Student: The target is a glycosyltransferase family 2 protein from Xanthomonas oryzae: MDRPRILHCITVYNGRAFVPPAIESALRLDQQEAQIDVLVLDDASPEPGWSEELSAFCKERGVMYYCTPRNLGIPRNVSLGMLTAVKRGYDYVVISNSDVLYPET

The starting minibinder is: SFLDQIAKAKLFPNSAVFAFRIVDGELYATMATRRGKSYDLGLQPPQPDPDDPDVYFFRDPDGNKYSLYRIR

Predicted structure:
Amino acid sequence: MDRPRILHCITVYNGRAFVPPAIESALRLDQQEAQIDVLVLDDASPEPGWSEELSAFCKERGVMYYCTPRNLGIPRNVSLGMLTAVKRGYDYVVISNSDVLYPET
Amino acid sequence: SFLDQIAKAKLFPNSAVFAFRIVDGELYATMATRRGKSYDLGLQPPQPDPDDPDVYFFRDPDGNKYSLYRIR
Repeated sequence: MDRPRILHCITVYNGRAFVPPAIESALRLDQQEAQIDVLVLDDASPEPGWSEELSAFCKERGVMYYCTPRNLGIPRNVSLGMLTAVKRGYDYVVISNSDVLYPET
Repeated sequence: SFLDQIAKAKLFPNSAVFAFRIVDGELYATMATRRGKSYDLGLQPPQPDPDDPDVYFFRDPDGNKYSLYRIR
């Protein structure tokens, strides 16, 4: 496999303080040997205005965003990301919580 | 490699990162990072939960079980 296509999913439930850094950290991953698309899966965050703010944040950065119509819980939110990766023909899917950071190179 | 970068994740105690390879529409667990440890899972096929037909799981070498909803 020459350059795999990776879907990096970040599961979100509220988390205004740590979600933006986690998204930006994922975007800084080295893509020389892999194509990495980022998908944010917002599990119907209840914090007022946060889902709208997060959606705009993602759009500005070329990050895919989907908000579930109701809270599904982490296992089902994860399954949605995995299904998306299979349906869209990715070679790998990575699932992370919203407070995950990768070291800078 | 890409997976080497994912293995270096910094996590809160209850957070995790999982990686799956997709082959012919099937998911194989290949890596998990949790509690400061990273596990090479090879290409672990999904293991059906004997008590719930909508659940499958995988295990790391330390015996931790990770359950996921079945994809259809």

No binder here has been made or tested, so all structures and outcomes are predictions.

What does Phe2Ala + Tyr56Glu do? Phe2, in the binder's first helix, packs on target Ile6 and Val94, while Tyr56 has no steady contact.

Tutor: The modelled interaction hardly changes, so the starting design stays. Ala2 only grazes the target and Glu56 makes no lasting contact. New contacts from binder Gln5 and Phe18 may offset the missing ring.

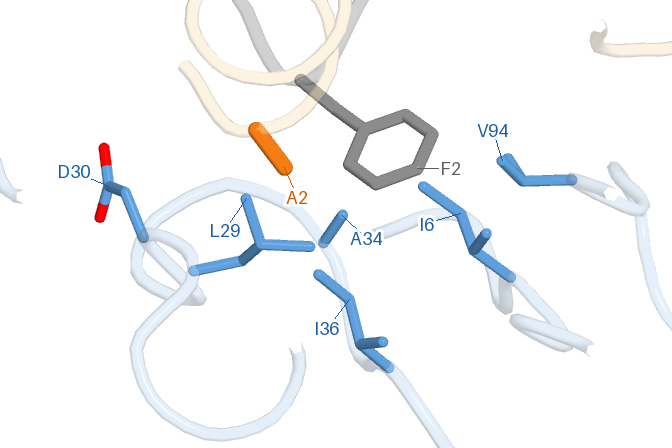
Phe2Ala near target Ile6 and Val94, with the old side chain gray, the new one orange and target residues blue. Dashes in these pictures mark polar contacts in a single prediction; the discussion ignores those that don't recur across predictions.

Student: And Ala9Val + Tyr69Asp? Ala9 rests on target Tyr102; Tyr69 lies against target Pro75 and Arg76, its backbone hydrogen-bonded to Ser79.

Tutor: The modelled interaction gets weaker. Val9 adds target Val100, but Asp69 loses both the packing and the hydrogen bond. That loss probably outweighs any attraction to Arg76.

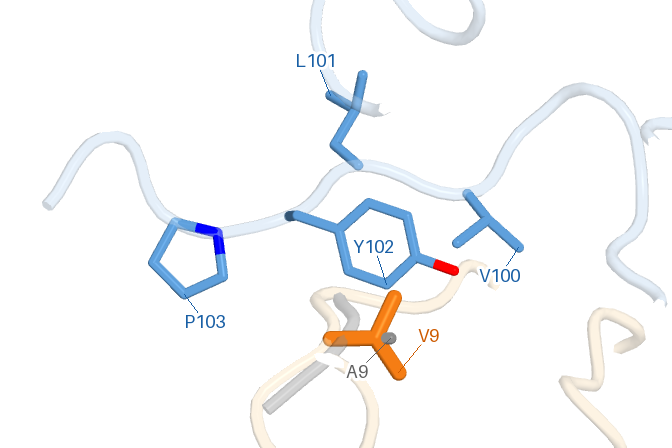
Ala9Val beside target Val100 and Tyr102.

Student: What about Lys10Tyr + Phe18Val? Their backbones pair with target Leu101 and Ile95, respectively.

Tutor: Predicted binding is much weaker. Both pairings survive and Tyr10 adds packing on target Leu101 and Pro103, but binder Ala16 loses a backbone bond to target Asn97. Either mutation might disturb that stretch.

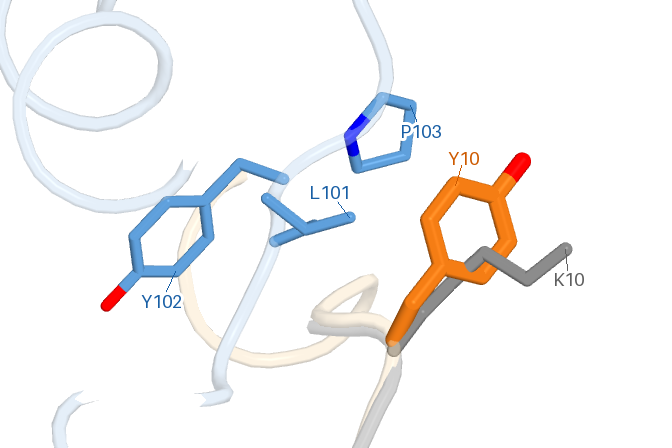
Lys10Tyr beside target Leu101 and Pro103.

Student: How about Leu3Val + Ile6His + Val17Ile? Leu3 brushes target Tyr92, binder Ile6 touches target Leu29, Val94 and Tyr102, and Val17 meets target Ser96 and Val100.

Tutor: They weaken the modelled interaction. Val3 makes no steady contact, His6 loses Leu29 but hydrogen-bonds to Tyr102, and Ile17 trades Ser96 for Tyr102. Polar histidine may suit this greasy patch poorly, though its effect isn't isolated.

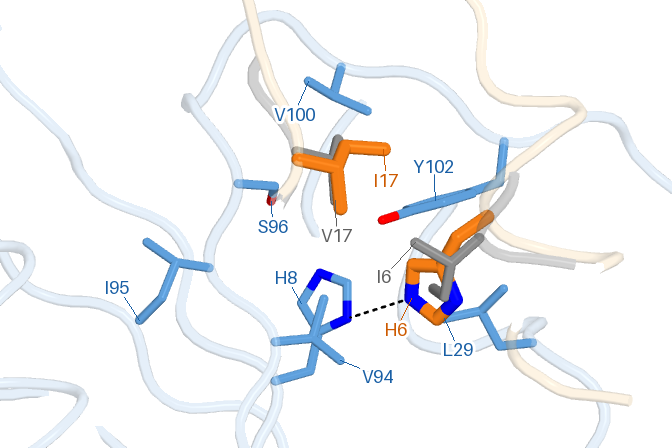
Val17Ile and Ile6His near target Leu29, Val94, Val100 and Tyr102.

Student: And Phe2Leu + Tyr69Trp + Ile71Phe? Phe2 and Tyr69 have their starting contacts, and Ile71 sits on Met82 and Leu83 of a target helix.

Tutor: The modelled interaction comes out weaker. Leu2 trades target Val94 for Leu29 and Ile36, Trp69 loses Pro75, and Phe71 leaves Met82 for Ser79 and Leu80. The larger rings may fit the helix less well.

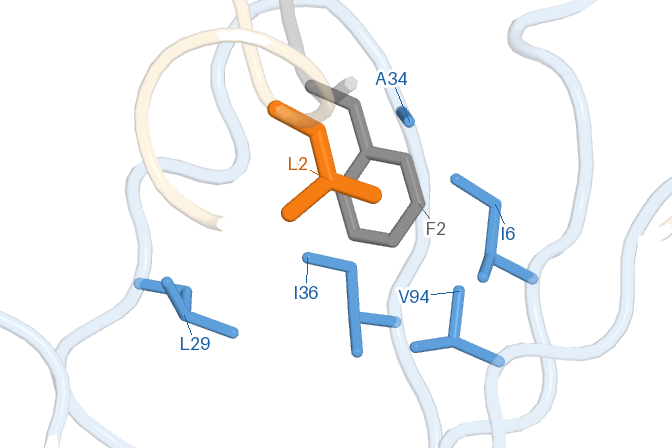
Phe2Leu among target Ile6, Leu29, Ile36 and Val94.

Student: What happens with Phe2Ala + Phe20Asp? Phe2 touches target Ile6 and Val94. Phe20, in the binder's first strand, packs on target Met82 and Val93, pairing backbones with the latter.

Tutor: Predicted binding is about the same. Ala2 again grazes the target, and Asp20 keeps only the backbone bond. Binder Phe18 now reaches Met82 and Ile95, perhaps covering for the lost ring.

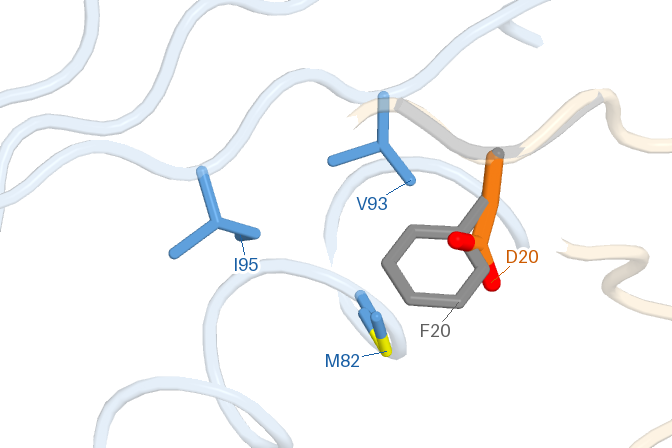
Phe20Asp near target Met82, Val93 and Ile95.

Student: And Phe20Glu + Ile22Leu? Phe20 covers Met82 and Val93, while Ile22 nestles among target Ala85, Val86 and Tyr90 through Val93, pairing backbones with Asp91.

Tutor: The modelled interaction gets far weaker. Both backbone bonds remain, but Glu20 loses its packing and Leu22 packs only on Val86. Since an acid at 20 is tolerated in the previous mutant, the likelier cause is leucine's different branching, which may not fit this pocket.

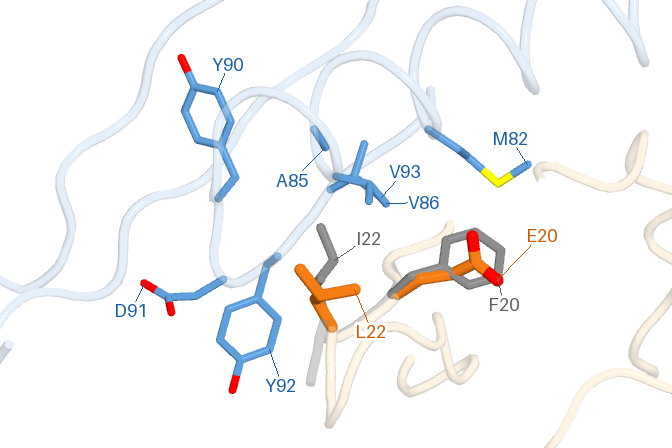
Ile22Leu and Phe20Glu near target Met82, Ala85, Val86 and Val93.

Student: What about Phe18Met + Tyr69Leu? Phe18 offers only its backbone bond to target Ile95, and Tyr69 contacts target Pro75, Arg76 and Ser79.

Tutor: The modelled interaction gets stronger, making this the best design so far. Met18 keeps the bond and also packs on Ile95, while Leu69 retains all of tyrosine's contacts. Flexible methionine may settle better against the target strand, but either mutation could be responsible.

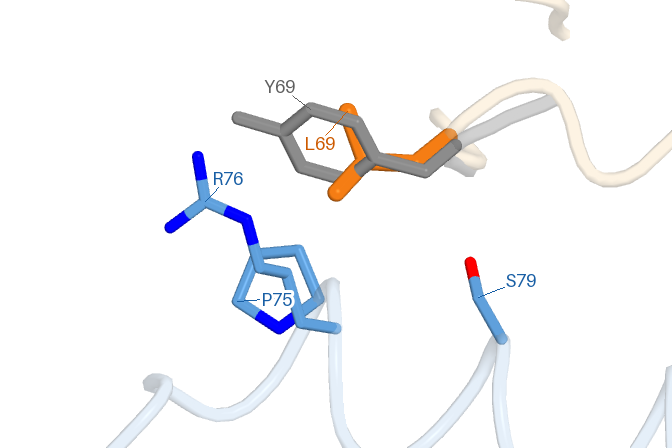
Tyr69Leu against target Pro75, Arg76 and Ser79.

Student: From there, Ala16Lys + Arg21Trp? Ala16's backbone hydrogen-bonds to target Asn97, and Arg21 lies on target Tyr92.

Tutor: Predicted binding falls sharply. The binder has no reliable placement on the target, so contacts cannot explain the result or single out a mutation.

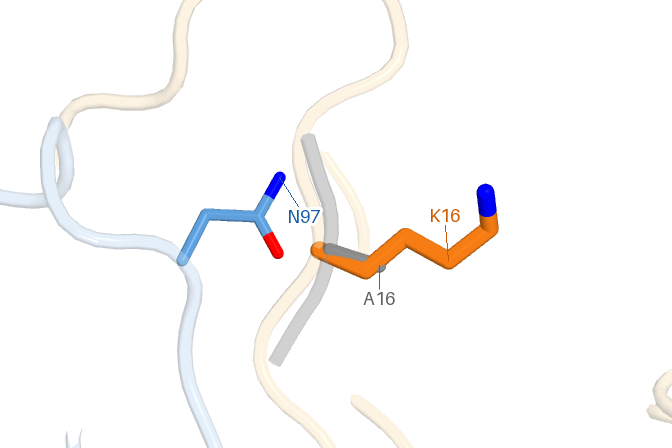
Ala16Lys with target Asn97.

Student: And Ala16Val alone, at that same Asn97 contact?

Tutor: It strengthens the modelled interaction and is carried forward. Val16 keeps the hydrogen bond and regains a backbone-to-backbone bond with Asn97 that the starting design has. Valine favors an extended backbone, which may steady the loop entering the binder's strand.

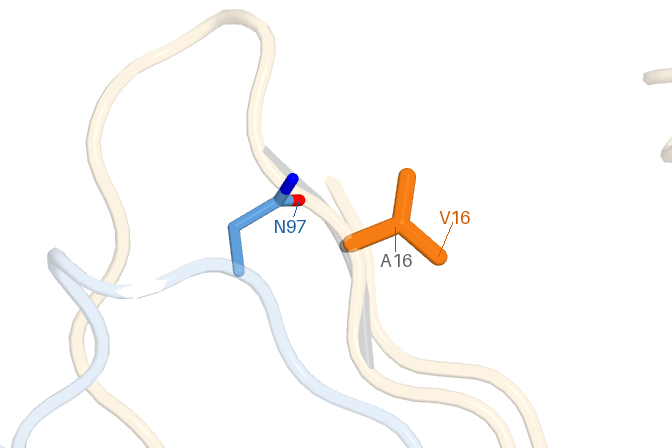
Ala16Val beside target Asn97.

Student: What does Ile71Pro do? Ile71 packs on target Met82 and Leu83.

Tutor: The modelled interaction holds about level, and the mutation isn't kept. Pro71 touches the same two residues, so a compact nonpolar side chain seems sufficient.

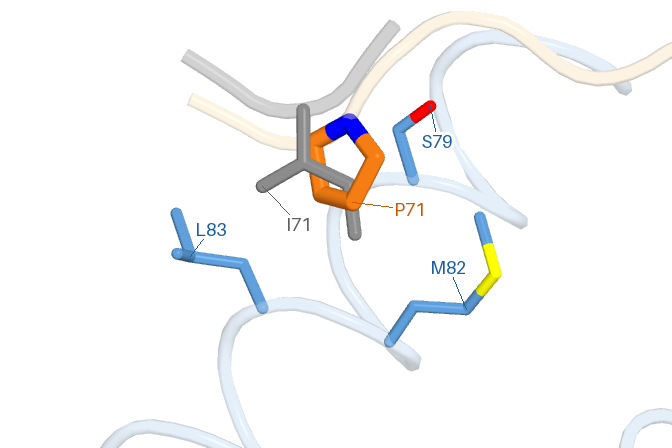
Ile71Pro near target Ser79, Met82 and Leu83.

Student: And Phe12Pro + Ala19Val + Ile71Pro? Phe12 touches target Asp99, Ala19 skims target Val93 and Val94, and Ile71 sits on Met82 and Leu83.

Tutor: The modelled interaction gets stronger, and all three join the best design so far. The prolines keep the old contacts and Val19 packs on Val94, though binder Ile6 and Ile22 lose some packing. Ile71Pro alone changes little, so the gain plausibly comes from Val19's packing or Pro12 stiffening the loop.

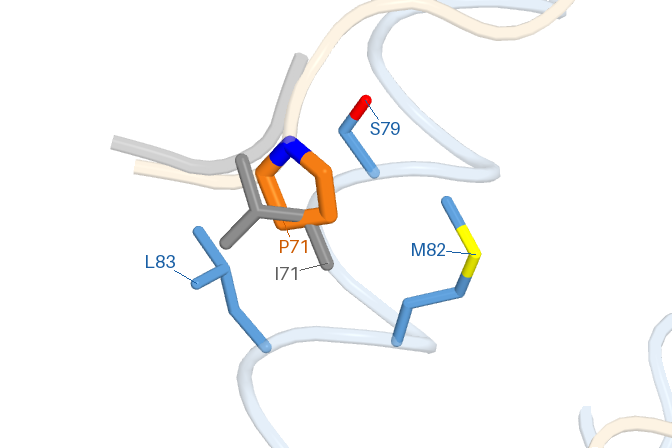
Ile71Pro beside target Met82 and Leu83.

Student: How about Lys8Arg + Arg21Lys + Thr30Val? Lys8 touches target Pro103, and Arg21 and Thr30 both lean on target Tyr92.

Tutor: Much weaker, in the prediction. Arg8 and Lys21 keep their partners, while Val30 only just reaches Tyr92. Arginine's flat tip may suit that ring better than lysine, but these small contact changes don't explain so large a drop.

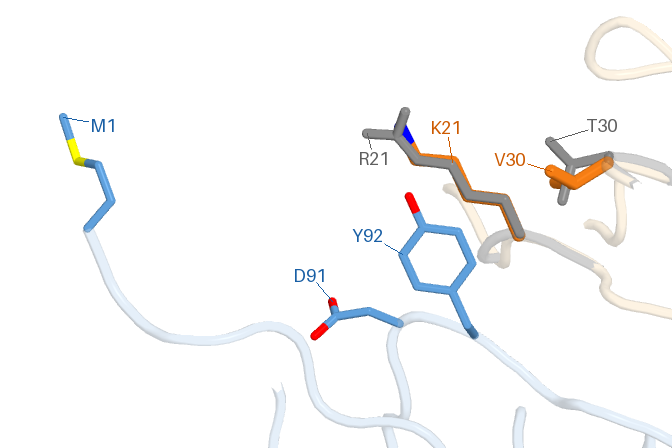
Arg21Lys and Thr30Val around target Tyr92.

Student: And Lys10Val + Leu11Pro + Arg21Lys? Lys10 pairs backbones with target Leu101, Leu11 packs on target Val100, and Arg21 on Tyr92.

Tutor: The modelled interaction weakens greatly. Val10 keeps its pairing and adds target Pro103, and Lys21 stays on Tyr92, but Pro11 loses Val100 and binder Val16 loses one bond to Asn97. Proline may distort the loop, although Arg21Lys is again a suspect.

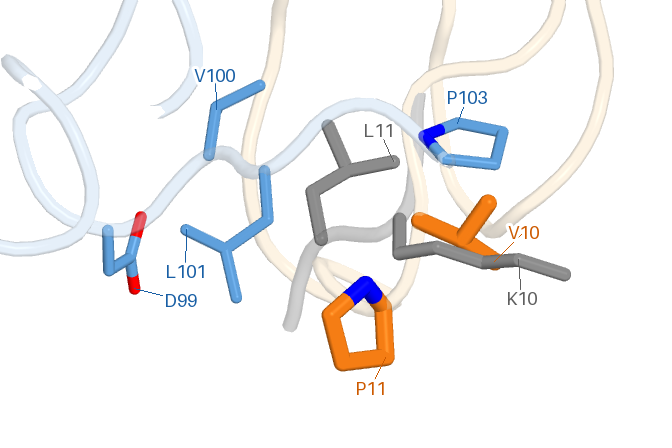
Lys10Val and Leu11Pro near target Val100, Leu101 and Pro103.

Student: What about Gln5Trp + Leu11Arg + Thr30Phe? Gln5 touches target Leu29 and Asp30, hydrogen-bonding to Asp30's backbone. Leu11 rests on Val100, and binder Thr30 on Tyr92.

Tutor: Predicted binding drops a long way. Trp5 adds target Ile36 but loses the hydrogen bond, while Arg11 and Phe30 keep their partners. Binder Ser15 swaps packing on Asn97 for a hydrogen bond, but Val16 loses both bonds to it, suggesting a displaced loop.

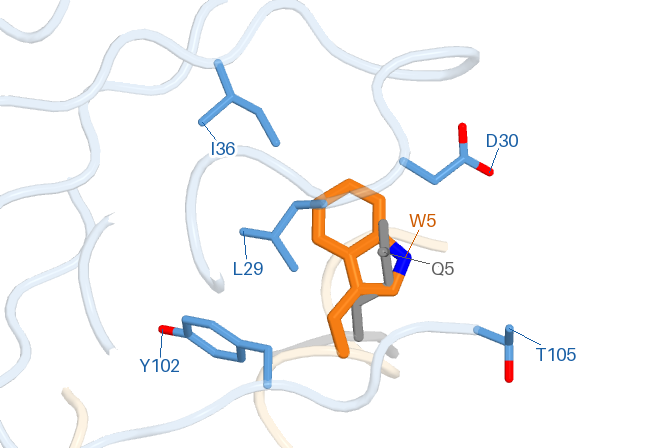
Gln5Trp near target Leu29, Asp30 and Ile36.

Student: And Leu68Val? Leu68 packs on target Met82.

Tutor: The modelled interaction is essentially unchanged, so Leu68 stays. Val68 still reaches Met82, and the backbone bond to target Ser79 passes from binder Leu69 to Arg70, apparently an even trade.

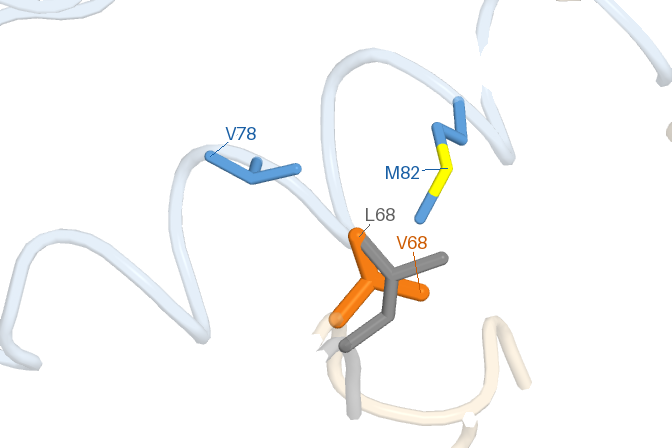
Leu68Val near target Val78 and Met82.

Student: Which design is best overall?

Tutor: The one with Phe12Pro + Ala16Val + Phe18Met + Ala19Val + Tyr69Leu + Ile71Pro, whose modelled interaction is far stronger than the starting design's: SFLDQIAKAKLPPNSVVMVFRIVDGELYATMATRRGKSYDLGLQPPQPDPDDPDVYFFRDPDGNKYSLLRPR

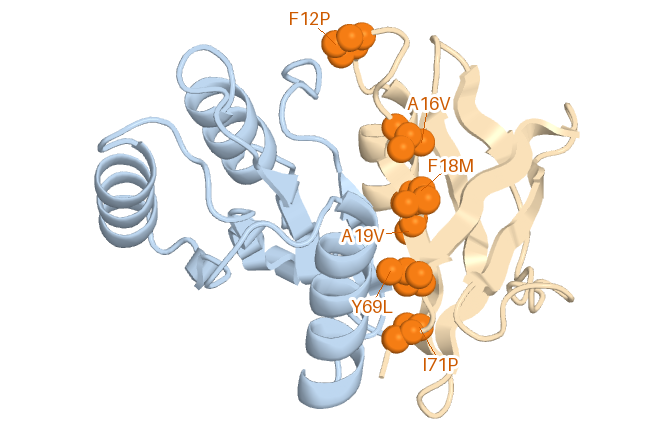
The final complex, with the target pale blue, the binder pale orange and the changed side chains as orange spheres.

Student: What does this target want from a binder?

Tutor: The predictions favor an extended segment whose backbone at binder positions 10, 16, 18, 20 and 22 bonds to target Leu101, Asn97, Ile95, Val93 and Asp91. Along it, they favor valine at 16, isoleucine at 22 and, with less certain individual credit, proline at 12, methionine at 18 and valine at 19. Modest nonpolar side chains at 68, 69 and 71 suit the target helix, while the rings at 2 and 20 appear dispensable.

They favor keeping Gln5, Ile6, Lys10, Leu11, Arg21 and Thr30, and avoiding leucine at 22, aspartate at 69 and bigger rings at 69 and 71, though all that evidence comes from combined mutations. Several of the largest predicted losses accompany broken backbone bonds to target Asn97, so extra packing seems a poor exchange for them.